# Fitting a minibinder to an OmpR/PhoB-type domain

An exposed β-strand poses a double problem for a binder: its backbone needs hydrogen-bond partners, while the greasy and charged side chains around it each need suitable neighbors. The site on this target, an OmpR/PhoB-type domain-containing protein from Yersiniaceae, combined such a strand with nearby loops and helices. Computation, rather than experiment, supplied every structure and every verdict on binding.

Target sequence: MDVTSQFKYVAARITKAGESGLLLFGYIINDEYQVDIKSSSVIKLYNTIEYPHQGEERFTNYLRLRETMLRLLTYLLAHASCGYVSNQELLVQVWENHNLSSSTTRLTQVISELKARLSKIGIADDFIKSSRGKGYTLRGASVTPLYIKKI

Starting binder, 65 residues: MKKYYIVVEVEFENGYIARGVVYDEDDEYIYANAFYLDDDKIYNIKLIFDKDGKLLYKAVFELEQ

Predicted starting complex, target first:
Amino acid sequence: MDVTSQFKYVAARITKAGESGLLLFGYIINDEYQVDIKSSSVIKLYNTIEYPHQGEERFTNYLRLRETMLRLLTYLLAHASCGYVSNQELLVQVWENHNLSSSTTRLTQVISELKARLSKIGIADDFIKSSRGKGYTLRGASVTPLYIKKI
Amino acid sequence: MKKYYIVVEVEFENGYIARGVVYDEDDEYIYANAFYLDDDKIYNIKLIFDKDGKLLYKAVFELEQ
Repeated sequence: MDVTSQFKYVAARITKAGESGLLLFGYIINDEYQVDIKSSSVIKLYNTIEYPHQGEERFTNYLRLRETMLRLLTYLLAHASCGYVSNQELLVQVWENHNLSSSTTRLTQVISELKARLSKIGIADDFIKSSRGKGYTLRGASVTPLYIKKI
Repeated sequence: MKKYYIVVEVEFENGYIARGVVYDEDDEYIYANAFYLDDDKIYNIKLIFDKDGKLLYKAVFELEQ
């Protein structure tokens, strides 16, 4: 729904991404999805949508993720794009360093749930890949971190 | 060749800053989206700039779940 008249803006600006000393605010996945850390959201970029017609939609246009699941996703985006992140590293970084108990069973359950939620926005089931003894990887996906200038 | 994204920011009169990226560019225009969270809703701000970076077009759409 077009709600342009409800919003008053003062400026719109373009800035160069990737400068050092900047604040990480999100990621782009496969040129199609933006992860926004502050809002705990995964958002489909409209530029790749062929035609969501008015009426029935097959995919949702955005997701909200709970804190632990967002932490898991963003850790994988940051560390697993070119190789594997081990189960042990994920248990420490996503649960134990945040004062939560953890187990391999819990990790597997949350990975499975994360994959199911991402599929609702159209991210393929094989986006998060597993290998026995190695852990998880996003190899094969394009993952680009997004930075803004800290004021 | 590394992929990078050009970031856009939209500042509103109430002090919110919506952020996003340039997603396309042709010979005349630069196309971008920004996203803004307000209360349980996410808005898509669609932007078109000229090649000098001057804003030519803005539209705001509420995203459906």

Each variant carried one swap in the binder and was compared with the current lead, initially this starting design.

## Leu55Gln

Binder Leu55, in a loop, rested against target Tyr9 and Ala12. Glutamine was predicted to make the binder hold the target less well. The variant could not be placed reliably, but a polar amide probably suited this ring and methyl group less than leucine did.

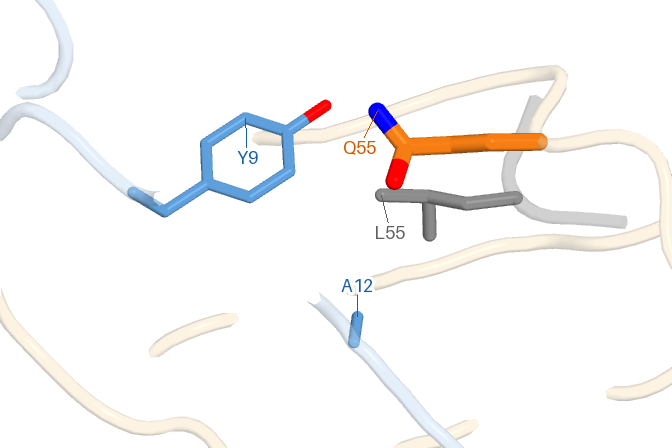
Leu55Gln overlaid on the earlier design's pose near target Tyr9 and Ala12, with the old side chain gray, the new one orange and target residues blue. Throughout, dashed lines are the polar contacts of just the one model drawn; the text goes by what most predictions agree on, which may be fewer bonds.

## Phe49Trp

Phe49, on the binder's fourth strand, lay against target Ala12 and Ile14. Tryptophan left a weaker binder in the prediction. No dependable pose emerged, though the larger ring may have been too bulky for this nonpolar patch.

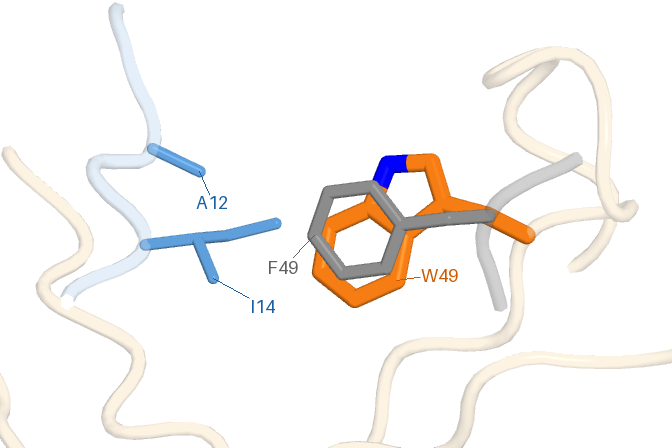
Phe49Trp beside target Ala12 and Ile14.

## Phe35Pro

Phe35, on the binder's third strand, covered target Gln34, Ile43 and Leu45. The proline variant was expected to be less able to bind. Its placement was uncertain. Proline lacks both the broad ring and the backbone NH, so packing and strand structure may both have suffered.

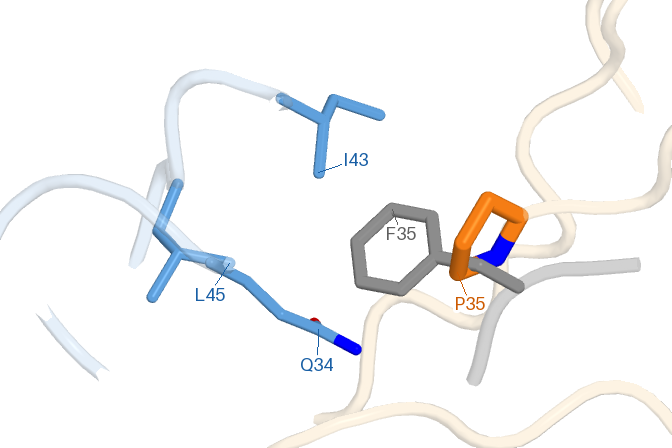
Phe35Pro beside target Gln34, Ile43 and Leu45.

## Glu9Ser

Glu9, on the binder's first strand, held target Arg13 through a backbone hydrogen bond and a salt bridge. For Glu9Ser, predicted binding was about steady, and the lead stayed unchanged. Serine kept the backbone bond but lost the salt bridge, and binder Val8 slipped off target Ile14. The ion pair apparently contributed little, as is common where water competes for the charges.

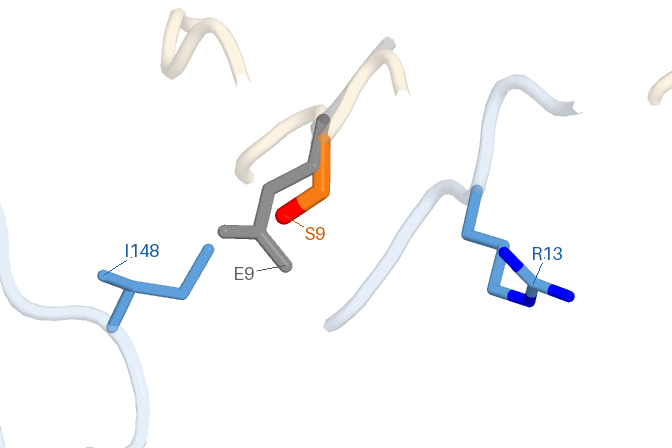
Glu9Ser beside target Arg13 and Ile148.

## Phe49His

Histidine replaced the binder phenylalanine that lay on target Ala12 and Ile14. The computed outcome was a decline in binding. No reliable pose was found. Histidine is aromatic but smaller and more polar, so a ring alone was evidently insufficient.

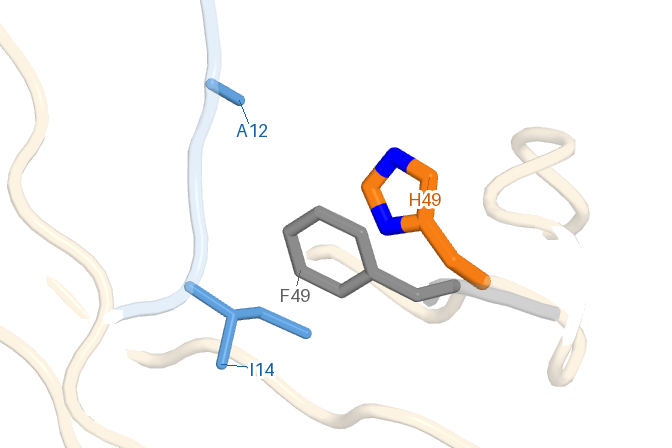
Phe49His overlaid on the earlier design's pose near target Ala12 and Ile14.

## Asn33Leu

Asn33, on the binder's third strand, only grazed target Tyr46 and Asn47. With leucine, the binder was predicted to bind much as before, and the swap was not kept. The variant's pose was uncertain, which left the tie doubtful and without a structural explanation.

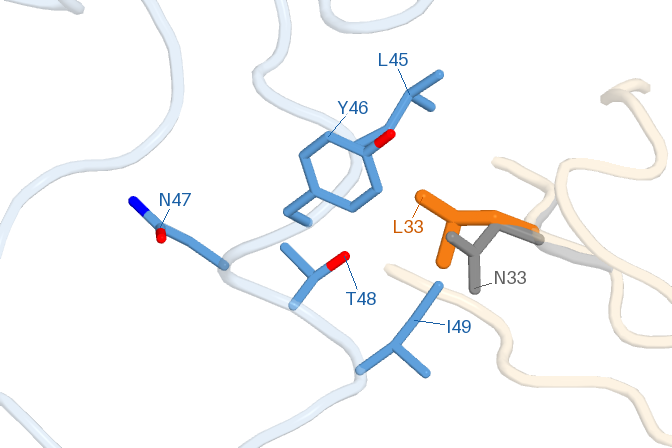
Asn33Leu beside the target stretch from Leu45 to Ile49.

## Glu64Lys

Glu64, in the binder's C-terminal loop, made a backbone hydrogen bond to target Asn61 but sat near the like charge of target Glu57. Lysine gave a stronger predicted binder, which became the current lead.

Lys64 kept the link to Asn61 and added backbone-to-backbone bonding with it. Elsewhere, binder Tyr23 gained hydrogen bonds to the backbone of target Thr48 and Ile49, while binder Val8 and Val60 lost contacts. No salt bridge to Glu57 appeared, so relief of repulsion was a likelier reason than new attraction.

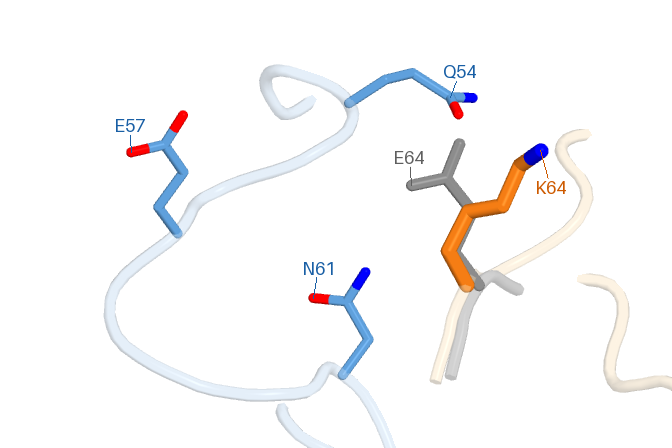
Glu64Lys beside target Gln54, Glu57 and Asn61.

## Tyr5Ala

Tyr5, in the binder's N-terminal loop, nestled against target Ile28, Thr144 and Leu146 and hydrogen-bonded to target Asp31. The alanine variant was modelled as less able to bind. Its methyl group merely brushed the surface, and the Asp31 bond vanished. New contacts by binder Tyr4, Val8 and Val21 apparently could not replace a side chain that served nonpolar and polar partners at once.

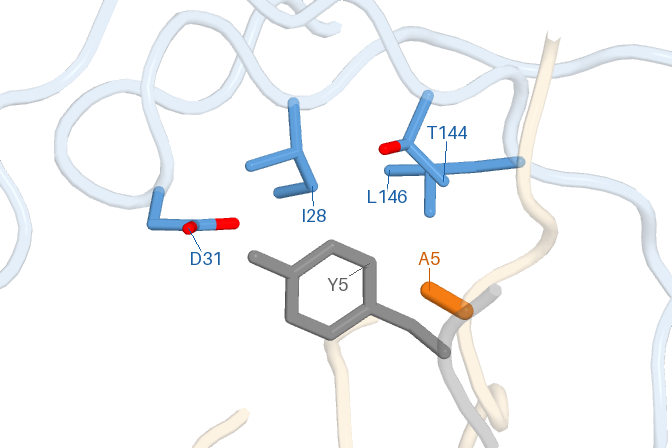
Tyr5Ala beside target Ile28, Asp31, Thr144 and Leu146.

## Gly20Ser

Gly20, on the binder's second strand, made only glancing contact with target Phe25 and Gln34. For Gly20Ser, predicted binding was far lower. The variant had no trustworthy pose, and such faint contacts did not explain the loss. Even a small side chain may have crowded the interface or the binder's own fold.

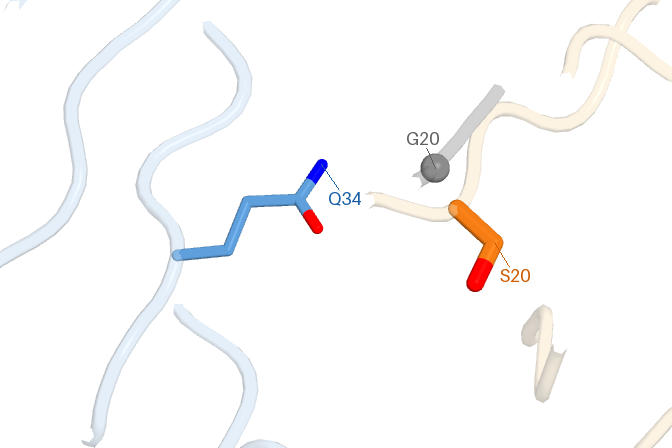
Gly20Ser beside target Gln34.

## Val7Thr

Val7, on the binder's first strand, paired its backbone with target Thr15 and leaned on target Phe25 and Leu146. With threonine, the computed outcome was an improvement, and this variant became the current lead, retaining Lys64.

Thr7 preserved those contacts and added a hydrogen bond to the backbone of target Tyr147. Threonine has valine's branched shape with a hydroxyl in place of one methyl, which probably let it satisfy a polar group without sacrificing fit. Binder Val10, Phe35 and Leu37 also gained contacts, while binder Tyr23 lost its hold on target Asn47 and Thr48.

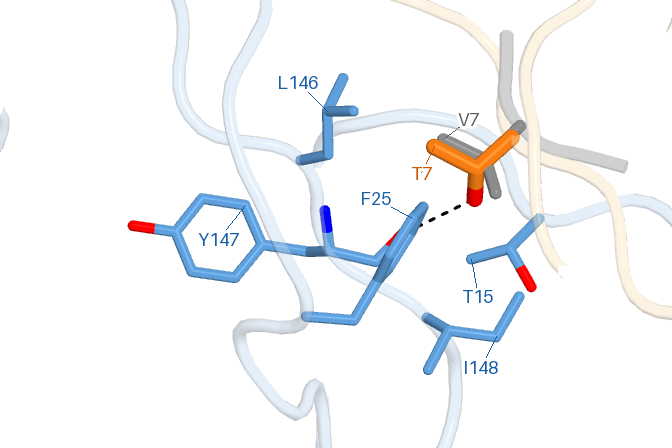
Val7Thr beside target Thr15, Phe25, Leu146, Tyr147 and Ile148.

## Tyr43Val

Tyr43, on the binder's fourth strand, lay against target Val3 and Phe7. Valine was predicted to make binding much worse. The complex could not be modelled with confidence, but valine was probably too short to replace the ring's contact with Phe7.

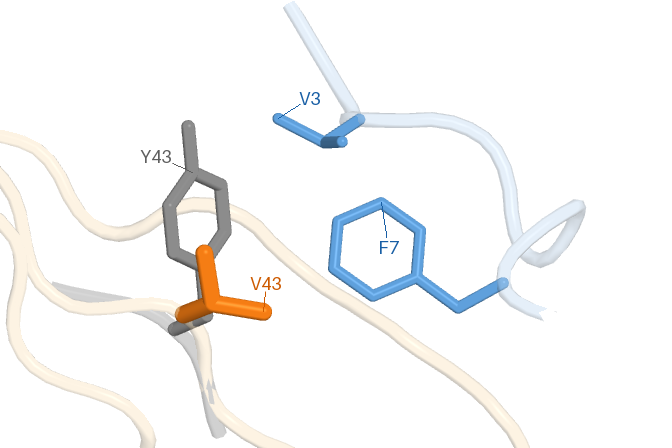
Tyr43Val beside target Val3 and Phe7.

## Gly20Ser with Thr7 present

Serine again replaced binder Gly20, which still lightly touched target Phe25 and Gln34. The swap left a far weaker predicted binder. Once more there was no reliable pose. The same result in both backgrounds suggested a need for glycine's small size or backbone freedom.

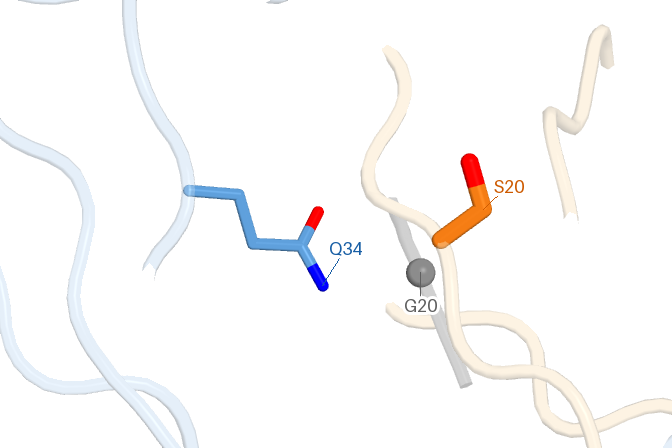
Gly20Ser beside target Gln34.

## Phe35Leu

In the current lead, binder Phe35 touched target Thr48 as well as Gln34, Ile43 and Leu45. The leucine variant was expected to be much less able to bind. Its pose was unresolved. Leucine is hydrophobic and, unlike proline, comfortable in a strand, so the two swaps together pointed to the broad, flat ring as the missing feature.

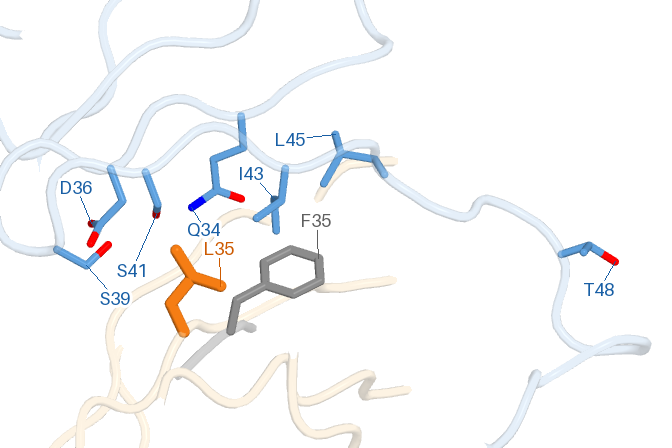
Phe35Leu beside target Gln34, Ile43, Leu45, Thr48 and neighboring residues.

## Phe49Asn

Asparagine replaced binder Phe49, still seated on target Ala12 and Ile14. Computed binding was far lower. No convincing pose was obtained. Taken with tryptophan and histidine, this small amide suggested that the patch required both phenylalanine's size and its wholly nonpolar surface.

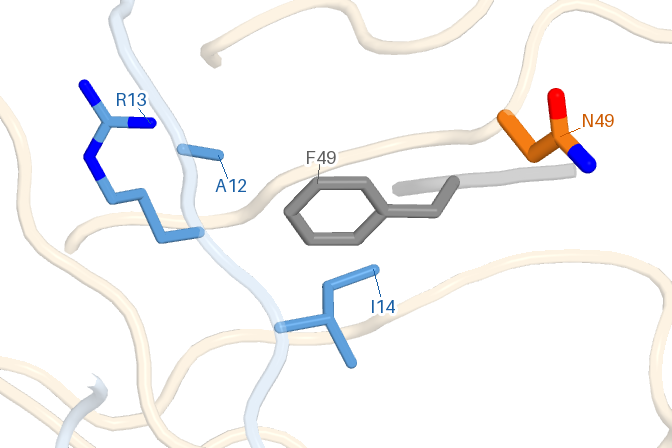
Phe49Asn beside target Ala12, Arg13 and Ile14.

## Ile6Asp

Ile6, in the loop before the binder's first strand, scarcely reached target Ile14, Thr15 and Lys16. With aspartate, the predicted outcome was a large improvement, and the variant became the current lead, retaining Thr7 and Lys64.

Asp6 settled against target Lys16, formed a salt bridge with it and hydrogen-bonded to the backbone of target Ala17. Binder Tyr23 regained target Asn47 and Thr48, although binder Val10, Phe35 and Tyr43 shed some contacts. The gain probably came from exchanging an underused hydrophobic group for a short carboxylate that matched both a charge and the adjacent backbone.

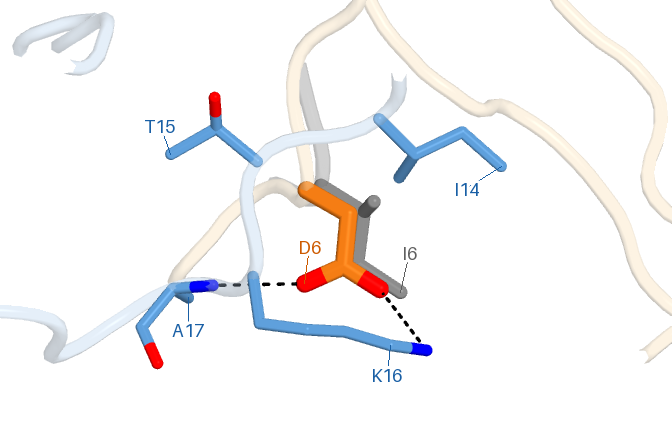
Ile6Asp beside target Ile14, Thr15, Lys16 and Ala17.

## Glu11Asp

Glu11, on the binder's first strand, paired its backbone with target Val10 and Ala11 and also rested on that valine. Aspartate was predicted to make the binder bind far worse.

Asp11 retained only the Ala11 bond. Binder Phe12 lost target Phe7 and Tyr9, and binder Arg19 came near the like charge of target Lys38. The swap conserved charge, so aspartate's shorter reach and poorer strand propensity were the likely causes, loosening the pairing and its neighbors.

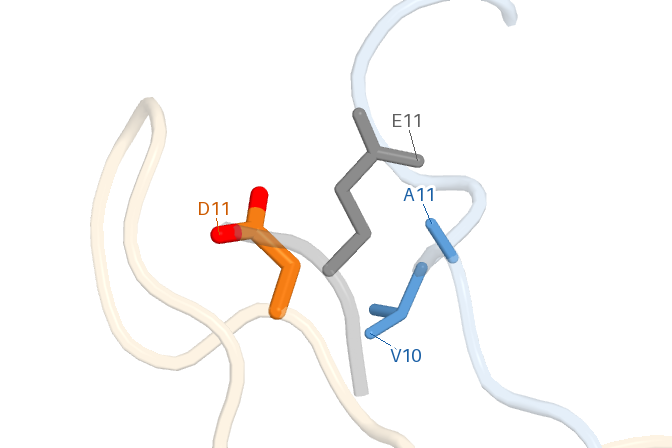
Glu11Asp beside target Val10 and Ala11.

## What this target wants from a binder

The best design carried Ile6Asp, Val7Thr and Glu64Lys. It had a confidently modelled interface and was predicted to bind far better than the start.

Final binder: MKKYYDTVEVEFENGYIARGVVYDEDDEYIYANAFYLDDDKIYNIKLIFDKDGKLLYKAVFELKQ

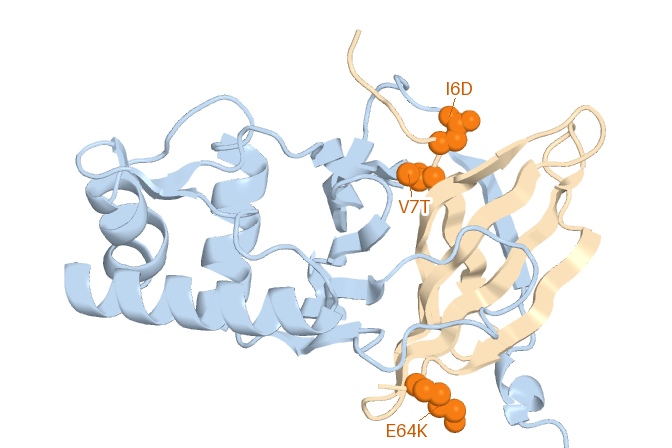
The final complex, with the target pale blue, the binder pale orange and the side chains that differ from the start shown as orange spheres.

The predictions favored backbone pairing between binder positions 7, 9, 11 and 13 and the target stretch from Lys8 to Thr15. Along it, position 11 preferred glutamate to aspartate, whereas position 9 tolerated serine.

They also favored aromatic anchors on the binder: Tyr5 against target Ile28 and Leu146, Phe35 against target Ile43 and Leu45, Tyr43 against target Phe7, and Phe49 against target Ala12 and Ile14. Nonpolar Leu55 and compact Gly20 supported this arrangement, although many variants at these positions lacked reliable poses to show why.

The predicted gains came from matching polar chemistry: binder Asp6 for target Lys16, binder Thr7 for the backbone of target Tyr147, and binder Lys64 in place of an acid near target Glu57. The models argued against shrinking the aromatic anchors, enlarging positions 20 or 49, putting polar groups at 49 or 55, and leaving like charges facing each other.